# Reading antibody substitutions against a DUF3168 protein

The starting design is an antibody Fv with a heavy chain (HC) and a light chain (LC). Its target is a DUF3168 domain-containing protein, on which the model cannot place it with any certainty. Every structure and binding outcome here comes from computation, and none has been measured.

Target sequence: MKYPDQEIHDEIYKIVSQLGYRVFTFLPKEGTKYPFIVIGDTHLLPTATKSFLIGEVALNIHVWSDMTSRKKVSDIIHSLLHSFSKIRRIDERQWSMKLGSDSQIIKDNSTDEQLYHGIISVNFKFIG

Starting design: VH: QITLKESGPTLVKPTQTLTLTCTFSGFSLTEGNTVVSWIRQPPGKALEWLASINFADGEDYNPSLKSRLTVTKDTSKNQVVLTMTNMDPVDTATYYCARSEYKQLDYWGQGTLVTVSS VL: DIQMTQSPSSLSTSVGDRVTITCRASQDIMSVLAWYQQKPGKAPKLLIYDADKLESGVASRFSGSGSGTDFTFTISSLQPEDVATYFCQQLYGPDKTFGQGTKLEIK

In silico complex, binder last:
Amino acid sequence: MKYPDQEIHDEIYKIVSQLGYRVFTFLPKEGTKYPFIVIGDTHLLPTATKSFLIGEVALNIHVWSDMTSRKKVSDIIHSLLHSFSKIRRIDERQWSMKLGSDSQIIKDNSTDEQLYHGIISVNFKFIG
Amino acid sequence: QITLKESGPTLVKPTQTLTLTCTFSGFSLTEGNTVVSWIRQPPGKALEWLASINFADGEDYNPSLKSRLTVTKDTSKNQVVLTMTNMDPVDTATYYCARSEYKQLDYWGQGTLVTVSS
Amino acid sequence: DIQMTQSPSSLSTSVGDRVTITCRASQDIMSVLAWYQQKPGKAPKLLIYDADKLESGVASRFSGSGSGTDFTFTISSLQPEDVATYFCQQLYGPDKTFGQGTKLEIK
Repeated sequence: MKYPDQEIHDEIYKIVSQLGYRVFTFLPKEGTKYPFIVIGDTHLLPTATKSFLIGEVALNIHVWSDMTSRKKVSDIIHSLLHSFSKIRRIDERQWSMKLGSDSQIIKDNSTDEQLYHGIISVNFKFIG
Repeated sequence: QITLKESGPTLVKPTQTLTLTCTFSGFSLTEGNTVVSWIRQPPGKALEWLASINFADGEDYNPSLKSRLTVTKDTSKNQVVLTMTNMDPVDTATYYCARSEYKQLDYWGQGTLVTVSS
Repeated sequence: DIQMTQSPSSLSTSVGDRVTITCRASQDIMSVLAWYQQKPGKAPKLLIYDADKLESGVASRFSGSGSGTDFTFTISSLQPEDVATYFCQQLYGPDKTFGQGTKLEIK
């Protein structure tokens, strides 16, 4: 049985890949075609149990897109959040996405390419 | 009812470009989590995934064929179009379009046989 | 590239028998694997997704198991209508490769 942080990370990877996006666990090399998704590091947040039977895992998910449409990035973010909200059980562990997960879209002008960078901040609760 | 149907030429000469259209109904590529994919199967051989496109213009291609493939969509007509350049007799196959919505390919078209011969 | 090695390539057995087909991936694909049934002249039909989840409307005699590199597809009691070719597909890697198939026949 996987640890909670590995378990939710792997499930998110599967969901994003099955939605037809190129998905990475690290920022890919220059020239990678937009849009693409980067899954950030997980952070296990204990909620006060002695056995780790209850807790939270936090992570960020990054949407990178060219400047063709801010609406496209917004639509991708909402599609991902919708899919993540359906996660209920993985193996023998129960999961739910916490209310109050947030997102933002940032213009990135740090290179010659102008980009939209979507950031999704999600927390998942688990029992088991 | 979800349906998909492939259309296009059934005979293509070597070096020509193949254009196939997938026309679908019962779902849309304008919203949601839907993906339309192209898969081929040479007679008596294994299936081979070619390309996919989603509602947000996420495109993905089989790396071994990427230089020859383009997938596009026309959401107003519920169509996805596959273009494959420089056809060769080894590309003779039944070509399918198929849908997924979070699951693997759950609805398939009937397929269309494309023969490449000189 | 991720190769999928499916075995056996063909199988002939009797109605009521238990059928087992395996797929081995050349690298860890987690549980991102599907099983399809294809009857002659027809498009494939999805039976199992995420390695072990039964698609809606599929008979309960079909099942899947495994994770990582080794996957198993089982028909608990073979029926006459199960004569088909069966394929696995990995959806973890960029090439989304299929196994070469297992042709199932009844003696």

Numbering runs sequentially along each chain and follows no antibody scheme. Binder residues are marked HC or LC. Each design is made from, and compared with, the best design so far, called the parent.

## 1. HC N33G + A56I

Problem: True or false: HC N33G + A56I is predicted to outperform the parent in binding the target.

Solution: False, it is predicted to underperform. Glycine removes an amide side chain from CDR-H1, while isoleucine adds branched, nonpolar bulk to CDR-H2. Neither parent nor variant has a dependable placement, so contacts cannot explain the result, and neither substitution can be blamed alone. The starting design remains the parent.

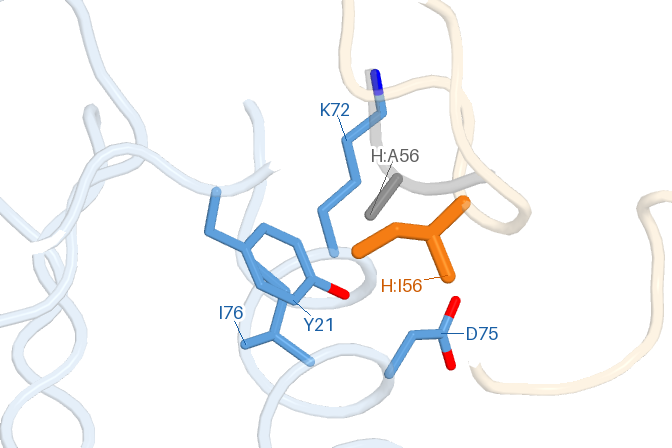
HC A56I is shown with the old side chain in gray, the new one in orange, and target Y21, K72, D75 and I76 in blue. Dashes in these pictures mark polar contacts in a single prediction; the text counts only contacts that most of the models share.

## 2. LC Y92S

Problem: Should we expect LC Y92S to boost binding?

Solution: No, expect a decline. This CDR-L3 substitution keeps a hydroxyl but discards the aromatic ring. Losing that broad surface may matter, although the binder's position is too uncertain to say what it would touch. Tyrosine stays.

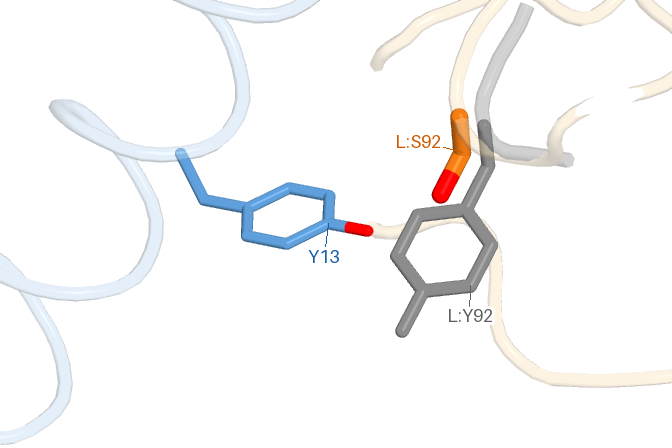
LC Y92S is shown with target Y13.

## 3. HC A56I

Problem: Might the HC A56I variant be expected to bind the target more poorly?

Solution: Yes, poorer binding is expected. Tested alone, the change from a methyl group to a larger branched side chain in CDR-H2 is unfavorable in this parent. There is still no settled interface to show why, and the substitution is dropped.

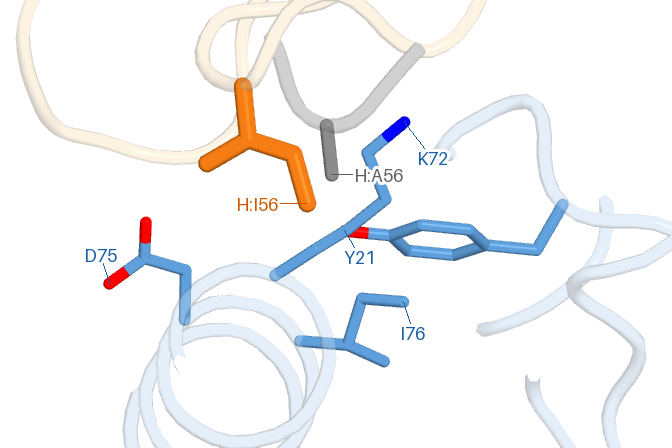
HC A56I is shown with target Y21, K72, D75 and I76.

## 4. LC L91D + Y92F

Problem: With LC L91D + Y92F, would the binder be predicted to hold the target more firmly?

Solution: No, the prediction is a looser hold. In CDR-L3, a nonpolar leucine becomes an acid and the adjacent tyrosine loses its hydroxyl. The placement remains unreliable, and the two effects cannot be separated. Neither substitution is kept.

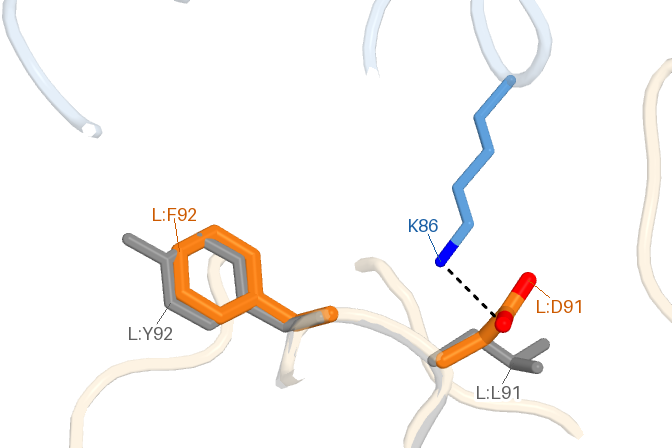
LC L91D + Y92F is shown with target K86, with the old binder overlaid on the new pose.

## 5. HC E59R

Problem: True or false: HC E59R would beat the parent in predicted binding.

Solution: False, it is expected to fall short. The substitution turns a negative charge in CDR-H2 into a longer, positive side chain. With no trustworthy arrangement before or after, the decline cannot be traced to a target residue. Glutamate stays.

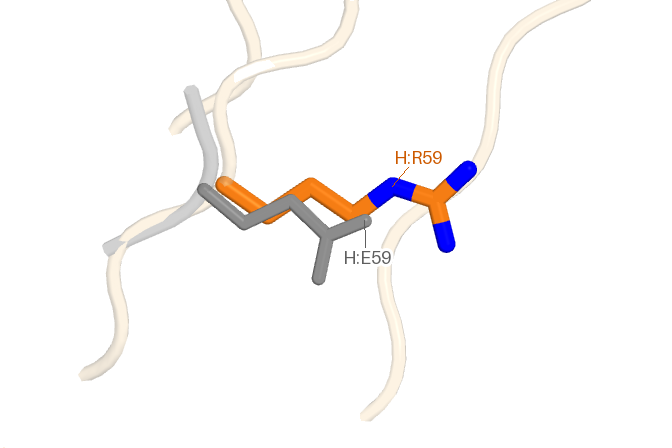
HC E59R is shown with the old binder overlaid on the new pose and no target residue near enough to draw.

## 6. HC N54V

Problem: Is HC N54V likely to boost predicted binding?

Solution: No, expect a drop. Valine is close to asparagine in size, but its side chain cannot form hydrogen bonds. This CDR-H2 position may need the polar amide, though the unresolved interface offers no confirmation. The starting design is still the parent.

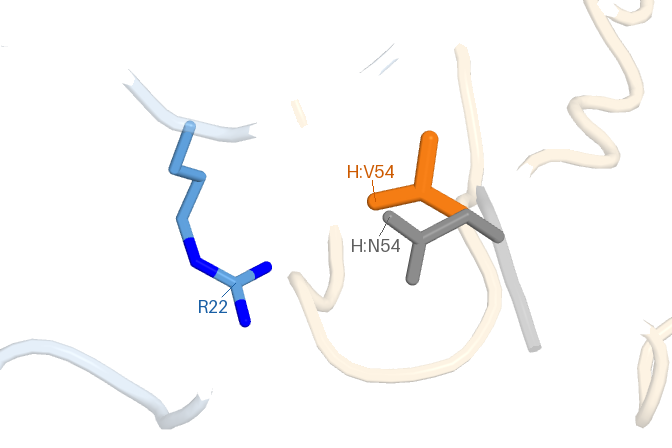
HC N54V is shown with target R22, with the old binder overlaid on the new pose.

## 7. HC G58F

Problem: Might HC G58F be expected to weaken binding?

Solution: No, the variant is predicted to bind better. The binder now takes a definite position, with the new CDR-H2 phenylalanine lying against target loop residues G20, Y21, R22 and P35. Glycine has no side chain to offer there, so the ring plausibly acts as a nonpolar anchor. This design becomes the parent.

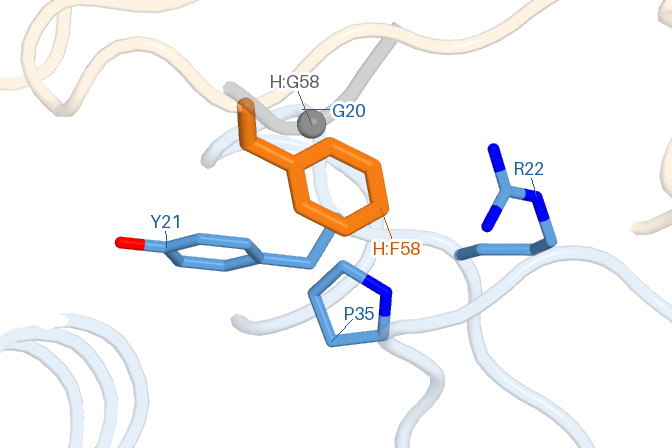
HC G58F is shown with target G20, Y21, R22 and P35.

## 8. HC N33G

Problem: If the parent carried HC N33G, would its modelled grip on the target be firmer?

Solution: Yes, firmer in the model. HC N33 in CDR-H1 rests against target L19, whereas glycine only grazes target Q18 and L19. Less contact does not by itself explain a gain, but perhaps glycine relieves crowding or lets the loop bend more easily. Design 1 tested this substitution only alongside HC A56I, and in a different parent. It is now carried forward.

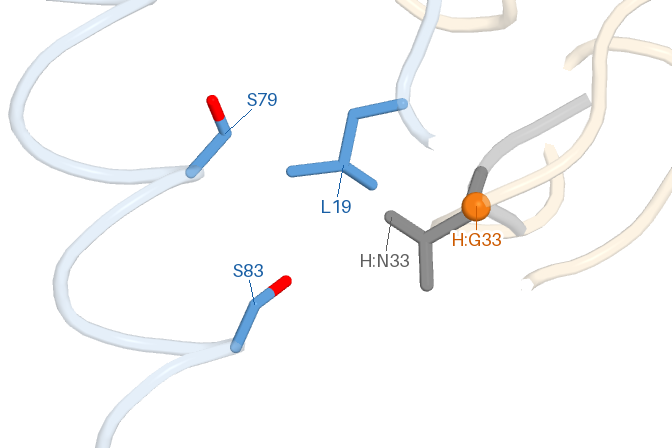
HC N33G is shown with target L19, S79 and S83.

## 9. HC A56V

Problem: True or false: the HC A56V variant is predicted to bind better than the parent.

Solution: True, and by a wide predicted margin. Alanine scarcely reaches target Y21, while valine nestles against both Y21 and D75. Nearby in CDR-H2, the HC D57 backbone gains a hydrogen bond to target K72, and HC F58 now meets target I76.

Valine seems to fill a gap and seat the loop against the target helix. Isoleucine may be too large for that gap, but it was tried only before HC G58F, so size is not the only difference. This design becomes the parent.

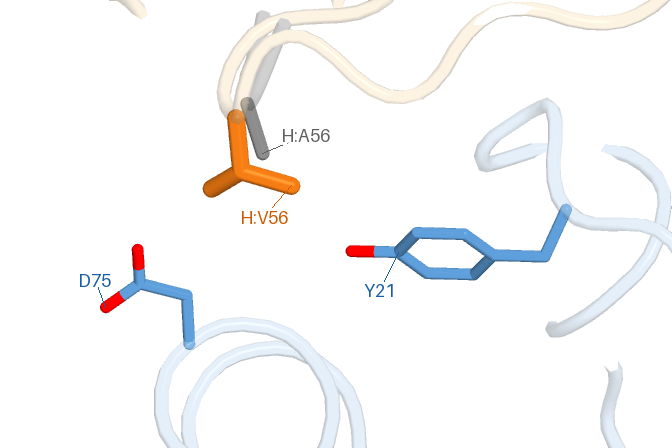
HC A56V is shown with target Y21 and D75.

## 10. LC V32F

Problem: Should we expect stronger binding from LC V32F?

Solution: No, expect it to weaken. This CDR-L1 valine sits against target K14, and phenylalanine also reaches target Y13. However, LC M30 loses its contact with target Y13, and LC D50 loses its hydrogen bond to target Q18. A close approach of positive charges, LC K53 and target K14, also disappears, apparently without making up for those losses. The ring probably displaces useful neighbors, and valine stays.

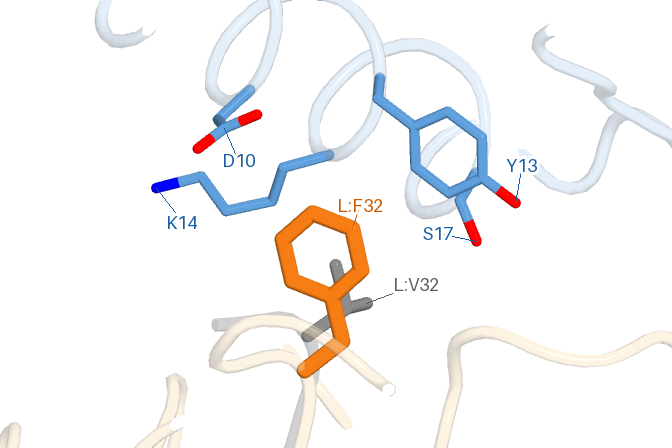
LC V32F is shown with target D10, Y13, K14 and S17.

## 11. HC D60E

Problem: Might poorer binding be expected from HC D60E?

Solution: Yes, far poorer binding is expected. Both acids form a salt bridge from CDR-H2 to target R22, so the contacts do not account for the drop. Glutamate's extra methylene may make that pairing more strained or more costly to hold still. Aspartate stays.

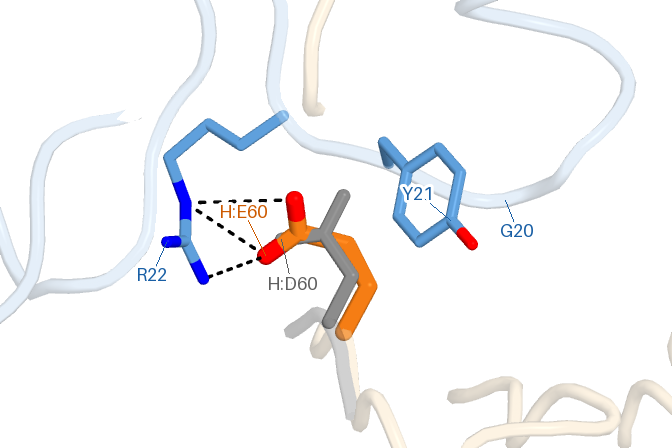
HC D60E is shown with target G20, Y21 and R22.

## 12. HC D60P

Problem: Given HC D60P, would the binder be expected to hold on more firmly?

Solution: No, much less firmly, according to the prediction. Proline touches target G20 but gives up the salt bridge to target R22. The binder also shifts: HC F55 and HC Y102 come away from target L19, and HC F58 from target I76. Both the missing charge and proline's constrained backbone could contribute. Together with design 11, this suggests that the position needs aspartate's length as well as its charge. The parent is unchanged.

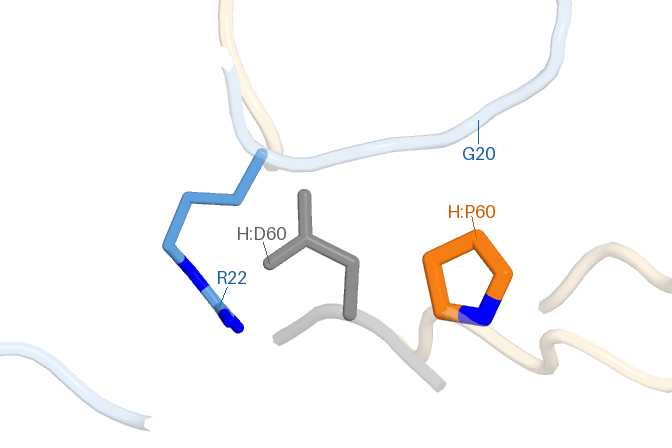
HC D60P is shown with target G20 and R22.

## 13. HC G32E + Y102R

Problem: True or false: HC G32E + Y102R would outperform the parent in computed binding.

Solution: True, it is predicted to do so. In CDR-H1, glycine has no consistent target partner, whereas glutamate lies against target S79 and H82 and hydrogen bonds to the histidine. In CDR-H3, arginine keeps tyrosine's contact with target L19 and adds a hydrogen bond to target S83, though it brings a positive charge near target K86.

The new polar contacts along this helix may outweigh that repulsion, but neither substitution is tested alone. Both are carried into the new parent.

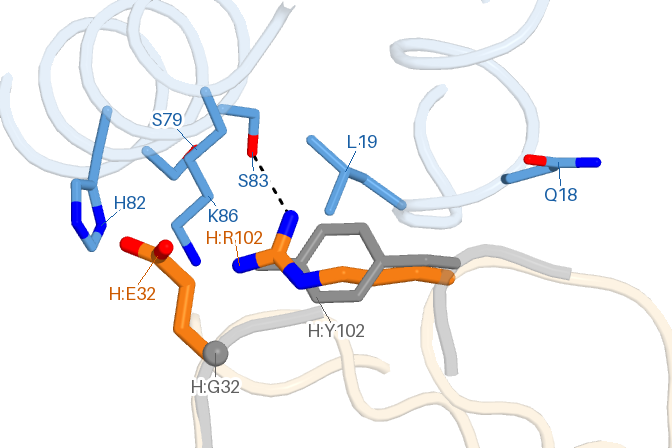
HC G32E + Y102R is shown with target Q18, L19, S79, H82, S83 and K86.

## 14. HC F55W

Problem: Should we expect HC F55W to improve binding?

Solution: No, a decline is predicted. This CDR-H2 phenylalanine leans on target L19 and S79. Tryptophan keeps those partners and adds target Y21, but HC E32 loses its contact with target S79. As in design 10, a larger side chain seems to gain contact at a neighbor's expense. Phenylalanine stays.

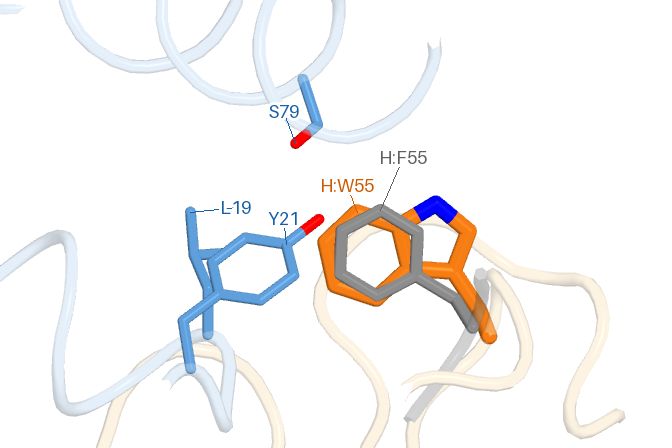
HC F55W is shown with target L19, Y21 and S79.

## What this target wants from a binder

The best overall is design 13, which carries HC G32E + N33G + A56V + G58F + Y102R and the original LC. Its interface is confidently modelled, and its predicted binding is far better than that of the starting design.

Final design: VH: QITLKESGPTLVKPTQTLTLTCTFSGFSLTEEGTVVSWIRQPPGKALEWLASINFVDFEDYNPSLKSRLTVTKDTSKNQVVLTMTNMDPVDTATYYCARSERKQLDYWGQGTLVTVSS VL: DIQMTQSPSSLSTSVGDRVTITCRASQDIMSVLAWYQQKPGKAPKLLIYDADKLESGVASRFSGSGSGTDFTFTISSLQPEDVATYFCQQLYGPDKTFGQGTKLEIK

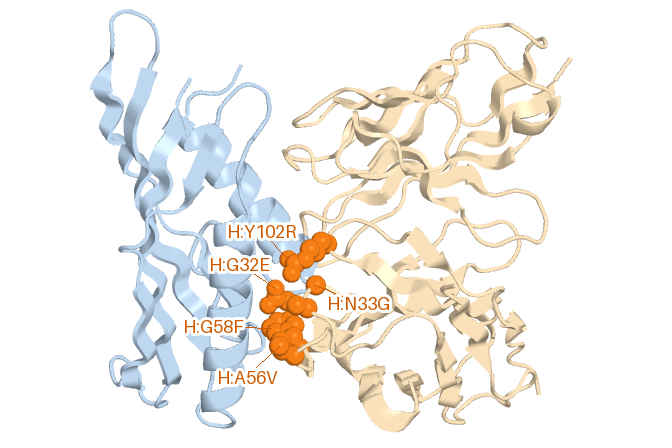
The whole final complex is shown with the target in pale blue, the binder in pale orange, and side chains that differ from the start as orange spheres.

The predictions favor a closely fitted, nonpolar CDR-H2 surface. An aromatic ring at HC 58 meets target Y21, R22, P35 and I76, and a compact valine at HC 56 meets target Y21 and D75. HC V35, F55 and R102 gather around target L19, whose backbone accepts a hydrogen bond from HC N54.

Around that core, they favor well-placed polar groups: a short acid at HC 60 for target R22 and, judged as a pair, glutamate at HC 32 and arginine at HC 102 for target H82 and S83. Glycine is preferred to asparagine at HC 33.

The LC covers the target helix running through D10 to Q18. LC M30 and Y92 meet target Y13, LC V32 rests on target K14, and the LC L91 backbone hydrogen bonds to target S17. LC D50 supplies an acid that pairs with target K14 and hydrogen bonds to target Q18.

The predictions disfavor lengthening or removing the acid at HC 60 most strongly. They also disfavor extra aromatic bulk at HC 55 or LC 32, where added contact comes with losses nearby. HC N54V, A56I and E59R, along with LC Y92S and LC L91D + Y92F, are unfavorable too, although they were tested only in the poorly placed starting design.